# Side-chain changes at a nanobody interface with serine acetyltransferase

## The starting design

The target is serine acetyltransferase from *Candidatus* Fimimorpha faecalis, possibly a single domain of it, and the binder is a nanobody (VHH). All structures and outcomes here come from computational prediction, with no binding measured.

Target sequence: MQHSVTIGKLDTHDAPVIEENVFIGARAVILGNITIGKNSKIGAGAVVLTDVPPNCTAVGVPAKIIKRED

Starting design: QVQLVESGGGLVQAGGSLRLSCAASGSLSSNNIMGWYRQAPGKQRELVAAISRSGGTYYADSVKGRFTLSRDNAKNTVYLQMNSLKPEDTAVYYCNVYDGTDYWGQGTQVTVSS

The predicted pose of the binder on its target:
Amino acid sequence: MQHSVTIGKLDTHDAPVIEENVFIGARAVILGNITIGKNSKIGAGAVVLTDVPPNCTAVGVPAKIIKRED
Amino acid sequence: QVQLVESGGGLVQAGGSLRLSCAASGSLSSNNIMGWYRQAPGKQRELVAAISRSGGTYYADSVKGRFTLSRDNAKNTVYLQMNSLKPEDTAVYYCNVYDGTDYWGQGTQVTVSS
Repeated sequence: MQHSVTIGKLDTHDAPVIEENVFIGARAVILGNITIGKNSKIGAGAVVLTDVPPNCTAVGVPAKIIKRED
Repeated sequence: QVQLVESGGGLVQAGGSLRLSCAASGSLSSNNIMGWYRQAPGKQRELVAAISRSGGTYYADSVKGRFTLSRDNAKNTVYLQMNSLKPEDTAVYYCNVYDGTDYWGQGTQVTVSS
């Protein structure tokens, strides 16, 4: 379940793409022309600046991939 | 393998400015983050600012409005413009590149005197 989430972009065609079944933790920030892969989990408070592959968990500031969830 | 070359540190009076540079050599993927961390004596290393290849940027609250991070993708170089410096900004500043793993520079001392 998504709570407070900030999605920023560099311009209108550079908005983040969030694929299906992504969980985004409270107060996460997702910025830039990036894709958050399907079934991925973004940790609470994470600041995501890069693509997140499908089935991955990203946490931290800046967010890093900590586990591939298969 | 990535090597980082930092420059631009030094001594400056409060209210002054410094510009740090960090050039990354070696192979980087298109999905990397460059930025700066700092560590004052007796404190943990903290993130100052980070920027992705696409230009998405993040700043710690303590530096927002005073520091500006930019990057030149052709040169794999990141620049930290530090304005309105305060004694609290005194620290060793470390360049960082994250590209699946973390690469760190040697650190450059920034000292802000009152």

Residues are numbered sequentially along each chain, not by an antibody scheme.

The nanobody sits mainly on target loops. In CDR1, N31 packs against target T50 and hydrogen-bonds to the backbone of target D51, while I33 rests on target L49, T50 and P62. Framework residue L47 lies against target V61 and P62. In CDR2, S52 meets target L49, and Y58 covers target V47 and V61. CDR3 reaches target K64, on a strand, through packing by Y98 and a salt bridge from D102.

Each trial alters the current lead, which is initially this design.

## CDR1 and CDR2 around target L49 and T50

Trial 1 makes the changes I33→V/A50→F. Binder I33 lies on target L49, T50 and P62, and binder A50 only grazes L49 and P62. The variant is predicted to bind about as well as the current lead and is not retained. V33 keeps target L49 and T50 but gives up P62, where F50 now packs, and binder L47 also loses P62. The new ring may offset those losses, although the pair cannot be separated.

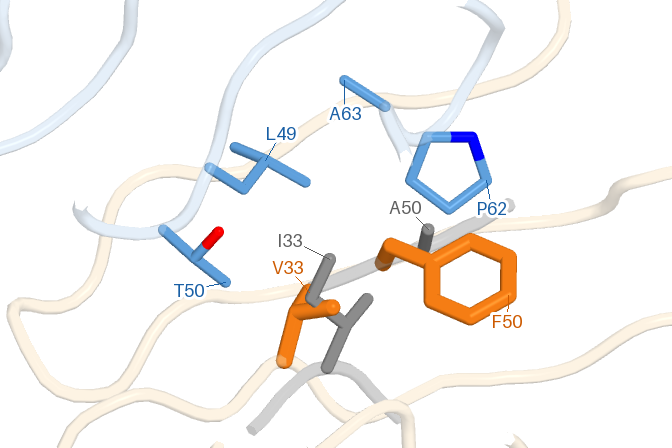
I33→V/A50→F is shown with target L49, T50, P62 and A63, with old side chains in gray, new ones in orange and target residues in blue. Throughout, dashed lines are the polar contacts of just the one model drawn; the text goes by what most predictions agree on, which may be fewer bonds.

Trial 2 tests I51→L at a CDR2 residue in marginal contact with target L49. Predicted binding is essentially unaffected, and I51 stays. The leucine is just as peripheral, so the exchange of isomers probably alters little that the target encounters.

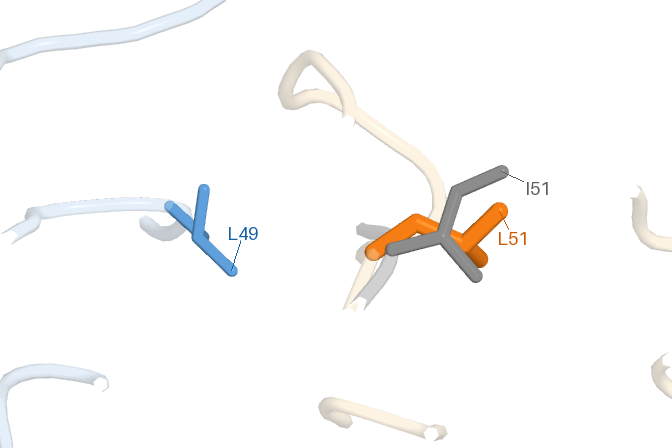
Binder change I51→L is shown beside target L49.

Trial 3 combines N31→S/A50→G. Binder N31 supplies packing on target T50 and the hydrogen bond to the D51 backbone, while binder A50 skims target L49 and P62. Predicted affinity is lower than that of the current lead, and the pair is dropped. The model cannot place this variant reliably. Serine may be too short to replace the amide, or glycine may loosen the base of CDR2, and either or both could be responsible.

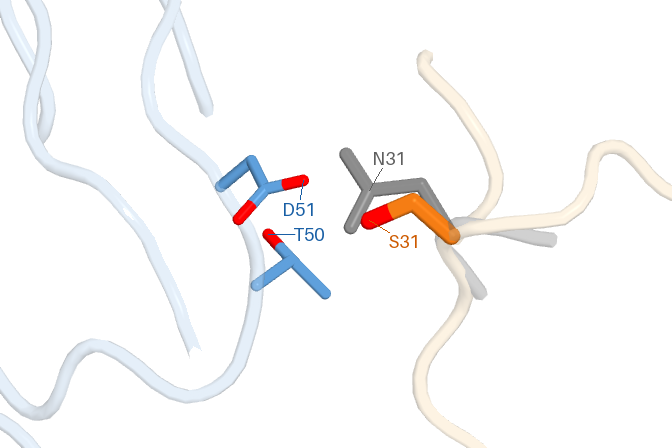
Binder change N31→S is shown with target T50 and D51.

Trial 4 introduces G55→A in CDR2, where the glycine brushes target L10. The change is neutral for predicted binding and is left out. A55 has no consistent target contact, which suggests that its methyl group adds little. Binder A50 settles against target P62 without evident benefit.

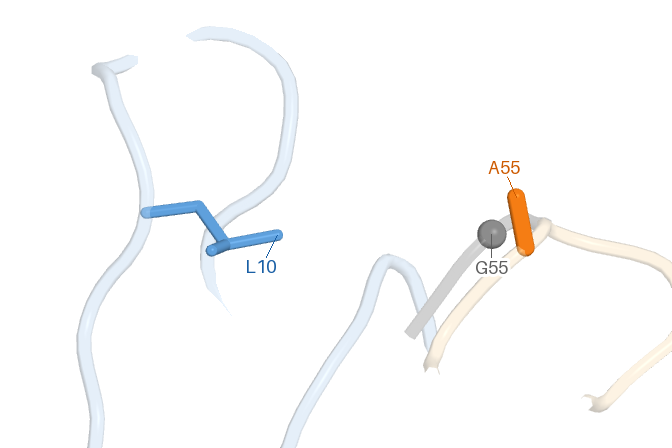
Binder change G55→A is shown near target L10.

Trial 5 applies S52→L to the small CDR2 residue that packs on target L49. In the binder, this change gives a far lower predicted affinity, so serine is kept. No dependable pose emerges. A likely explanation is that the serine occupies a tight space, where leucine is too bulky even though its chemistry matches that of its hydrophobic neighbour.

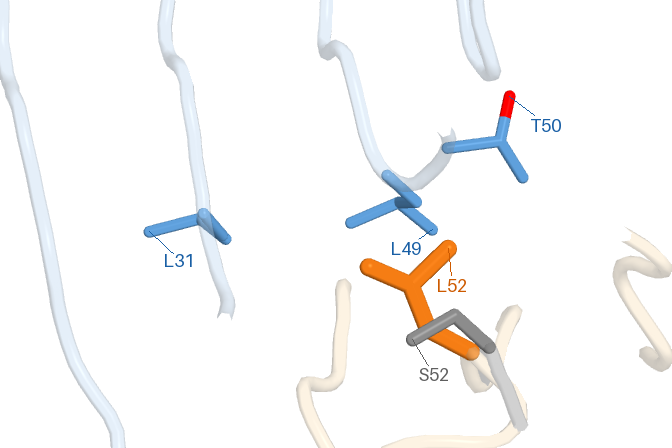
The S52→L variant is laid onto the earlier design's pose, with target L31, L49 and T50.

## The CDR2 turn and the following strand

Trial 6 makes S54→K at a position that only just reaches target L10 and N33. The variant is predicted to bind better and becomes the current lead. K54 forms a salt bridge with target D51, packs on target I34 and makes a backbone-to-backbone hydrogen bond with target N33. A longer side chain probably helps by reaching surface that serine leaves unused, though the share due to charge is not isolated.

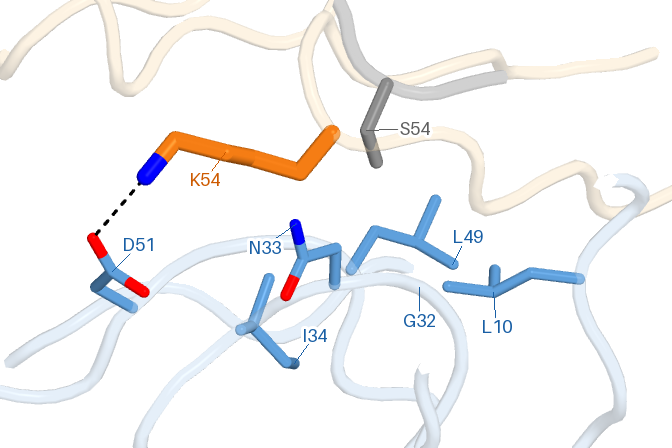
Binder change S54→K is shown with target residues including N33, I34 and D51.

Trial 7 tests G56→Q, replacing a glycine in faint contact with target L31, G32 and L49. Predicted binding holds about level, and the change is not adopted. Q56 packs on target L10 and G32. Binder A50 gains packing on target P62, and binder Y98 gains a hydrogen bond to the target I65 backbone. However, binder S52 loses a hydrogen bond to the target L49 backbone, and binder K54 leaves target I34 and trades its backbone-to-backbone bond with N33 for a different bond to that backbone. Gains and losses appear to cancel.

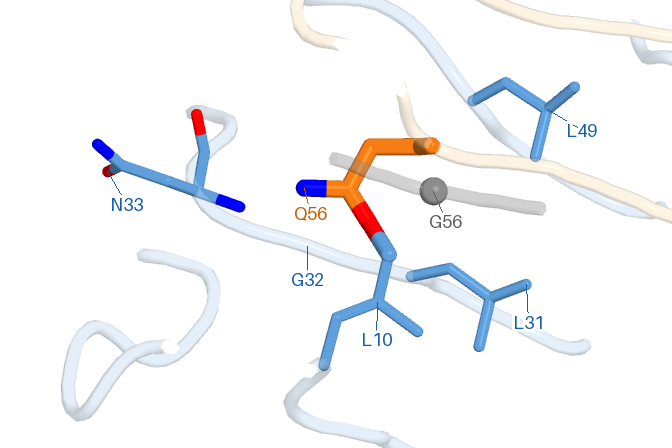
Binder change G56→Q is shown with target L10, L31, G32, N33 and L49.

Trial 8 examines Y58→V, where the binder's tyrosine lies over target V47 and V61. Predicted affinity is higher than that of the current lead, and V58 is carried forward with K54. Valine keeps both hydrophobic partners. Binder A50 now packs on target P62, binder G55 makes a backbone-to-backbone hydrogen bond with target L49, and binder Y98 bonds to the target I65 backbone, although binder I33 loses L49. The compact side chain may let the two surfaces seat more closely than the ring allows.

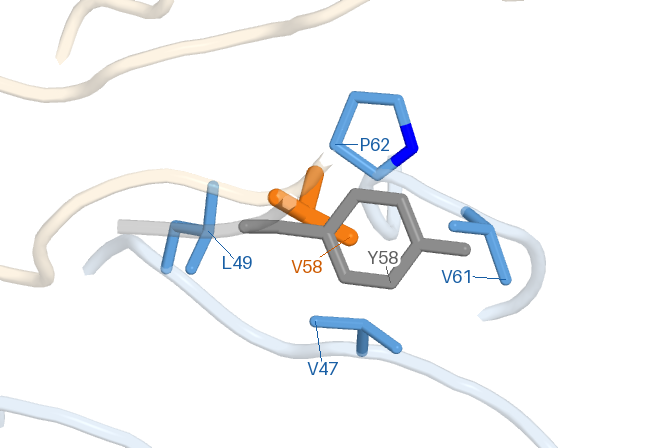
Binder change Y58→V is shown with target V47, L49, V61 and P62.

## CDR3 and the flanks of CDR2

Trial 9 introduces T101→V at a CDR3 residue with no stable target contact. The change is neither a gain nor a loss for predicted binding and is set aside. V101 also stays clear of the target, so replacing a hydroxyl with a methyl probably matters little here. Neighbouring binder D102 loses its packing on target K64 at no apparent cost.

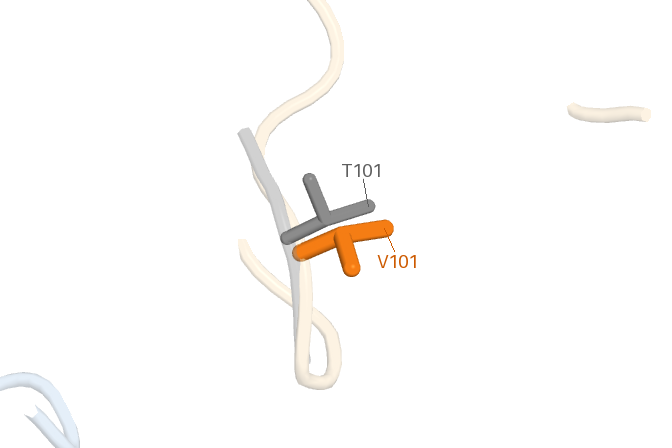
Binder change T101→V is shown with no target residue close enough to be drawn.

Trial 10 returns to I51→L, now in a lead whose isoleucine makes no consistent target contact. With leucine in place, predicted affinity is about the same, and I51 again stays. L51 merely grazes target L49, consistent with a position that contributes little directly.

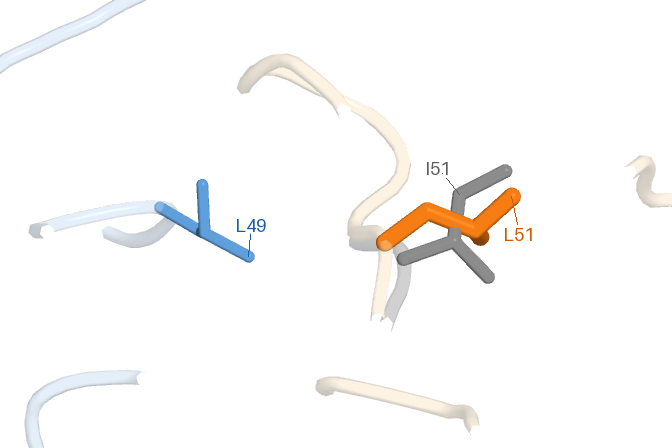
Binder change I51→L is shown with target L49.

Trial 11 pairs G56→N/T57→I. Binder G56 is in slight contact with target L49, and binder T57 has no steady partner. The variant is predicted to bind better, and both changes join the current lead. N56 packs on target L31 and L49 and hydrogen-bonds to target N33 and the L49 backbone, whereas I57 only brushes L31 and L49. Binder K54 gains a bond to the target N33 backbone but loses I34, and binder G55 loses its bond to target L49. The short amide may suit this site better than the longer glutamine tried earlier, but the backgrounds differ, and neither change in the pair is tested alone.

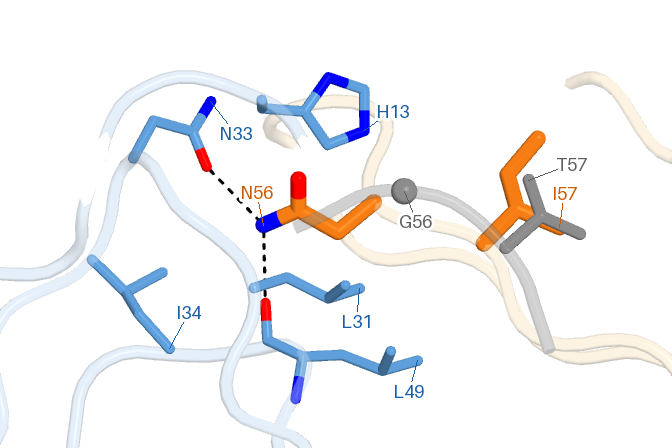
Binder changes G56→N/T57→I are shown with target H13, L31, N33, I34 and L49.

## The surface from target T50 to K64

Trial 12 makes I33→F in CDR1, where the isoleucine now rests on target T50 and P62. Predicted binding is little changed, and isoleucine is retained. F33 spreads across target L49, T50, P62 and K64, and binder V58 gains target P62, but binder N31 loses its packing on target T50. The ring seems to fit at some expense to a neighbour, so broader contact brings no clear advantage.

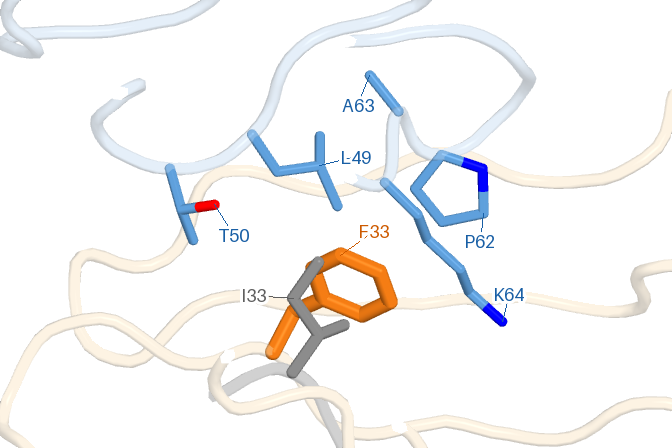
Binder change I33→F is shown with target L49, T50, P62, A63 and K64.

Trial 13 tests N96→E at a CDR3 residue that barely reaches target K64. Predicted affinity is similar to that of the current lead, which stands. E96 forms a salt bridge with K64. That lysine already pairs with binder D102, and a second acid may gain little once the cost of shedding water is paid.

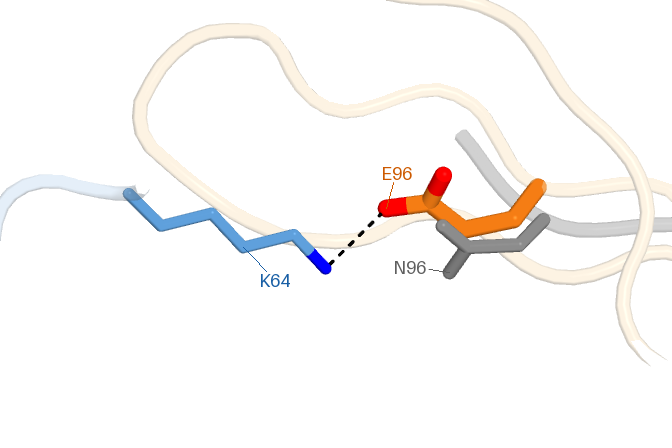
Binder change N96→E is shown with target K64.

## Polar and peripheral positions in CDR1 and CDR2

Trial 14 applies K54→H. The binder's lysine packs on target N33, hydrogen-bonds to its backbone and forms the salt bridge with target D51. The change makes little difference to predicted binding, and K54 stays. H54 gives up those contacts and packs on target I34 and T50 instead. The salt bridge therefore appears replaceable, and reaching this patch may matter more than carrying a charge.

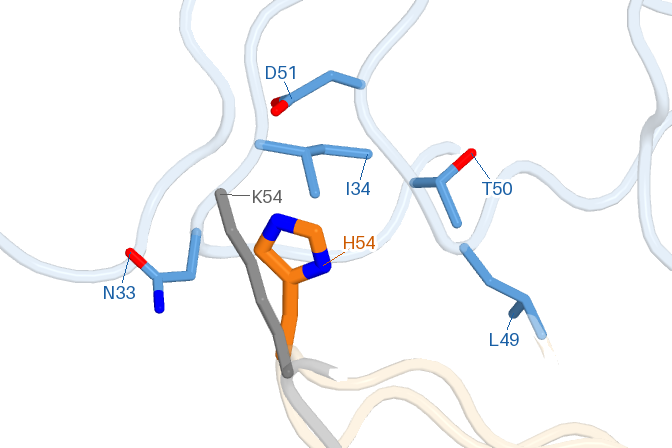
Binder change K54→H is shown with target N33, I34, L49, T50 and D51.

Trial 15 examines N32→L at a CDR1 residue in weak contact with target T50. With leucine here, predicted affinity falls, and the change is rejected. L32 touches T50 just as lightly, so the contacts do not explain the loss. The asparagine may help to maintain the shape of CDR1.

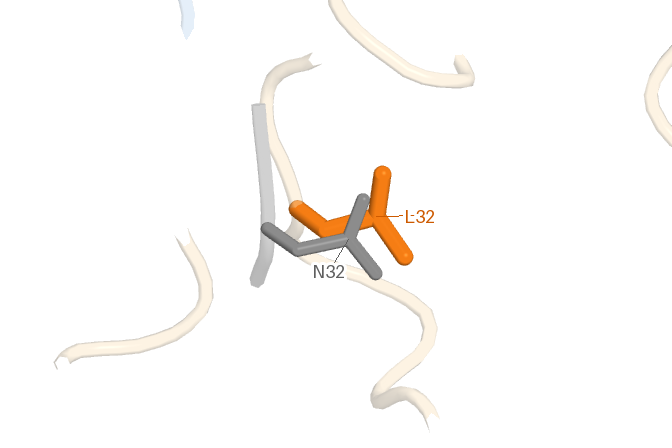
Binder change N32→L is shown with no target residue near enough to be drawn.

Trial 16 introduces I51→N, where the binder's isoleucine skims target L49. The variant is predicted to bind about as well as the current lead and is not taken forward. N51 remains marginal to L49, while binder N96 gains a hydrogen bond to target K64. The similar results for polar and hydrophobic side chains suggest that the target is largely indifferent to this position.

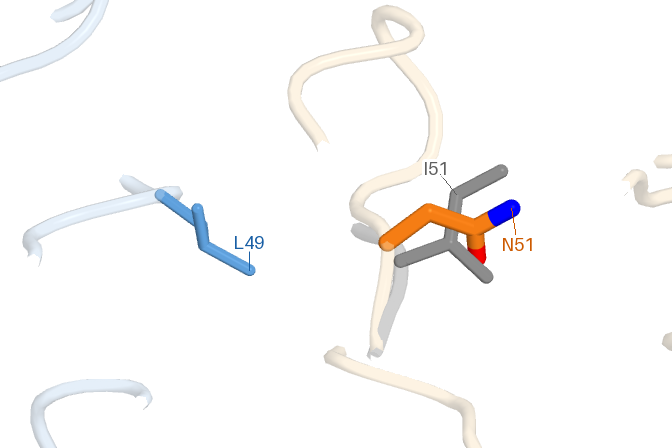
Binder change I51→N is shown beside target L49.

## The final design

The best design overall is the lead from trial 11, carrying S54→K/G56→N/T57→I/Y58→V. It is predicted to bind far better than the starting design, with moderate confidence in the modelled interface.

Final design: QVQLVESGGGLVQAGGSLRLSCAASGSLSSNNIMGWYRQAPGKQRELVAAISRKGNIVYADSVKGRFTLSRDNAKNTVYLQMNSLKPEDTAVYYCNVYDGTDYWGQGTQVTVSS

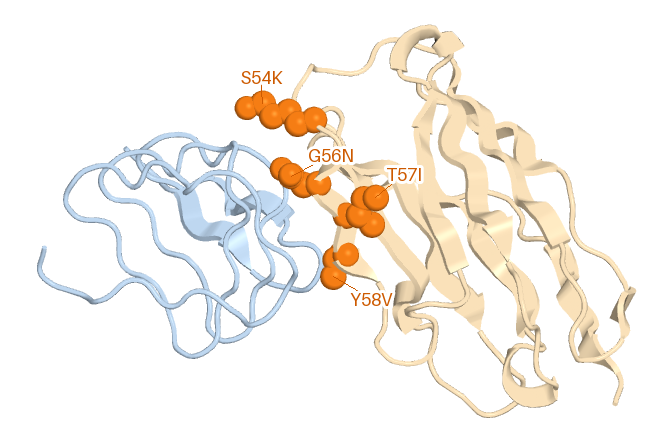
The whole final complex is shown with the target in pale blue, the binder in pale orange and side chains that differ from the start as orange spheres.

## What the target wants from a binder

The predictions favor a CDR2 fitted closely around target L49. Binder position 52 suits a small serine that packs there and bonds to the backbone. Position 54 favors a longer side chain, lysine or histidine, that reaches the patch around target N33, I34, T50 and D51. Position 58 favors compact valine over tyrosine against target V47 and V61. Asparagine at 56 links target L31, N33 and L49, although its benefit is seen only together with I57.

Around this centre, binder I33, L47 and A50 provide hydrophobic cover for target P62, and binder N31 holds target T50 and the D51 backbone. Binder Y98 and D102 engage target K64, with Y98 also bonding to the target I65 backbone. The changes tried at binder positions 51, 55 and 101, a ring at 33 and a second acid near target K64 bring no clear predicted gain. The predictions argue against N32→L, against the N31→S/A50→G pair and, most strongly, against the bulk of leucine at binder position 52.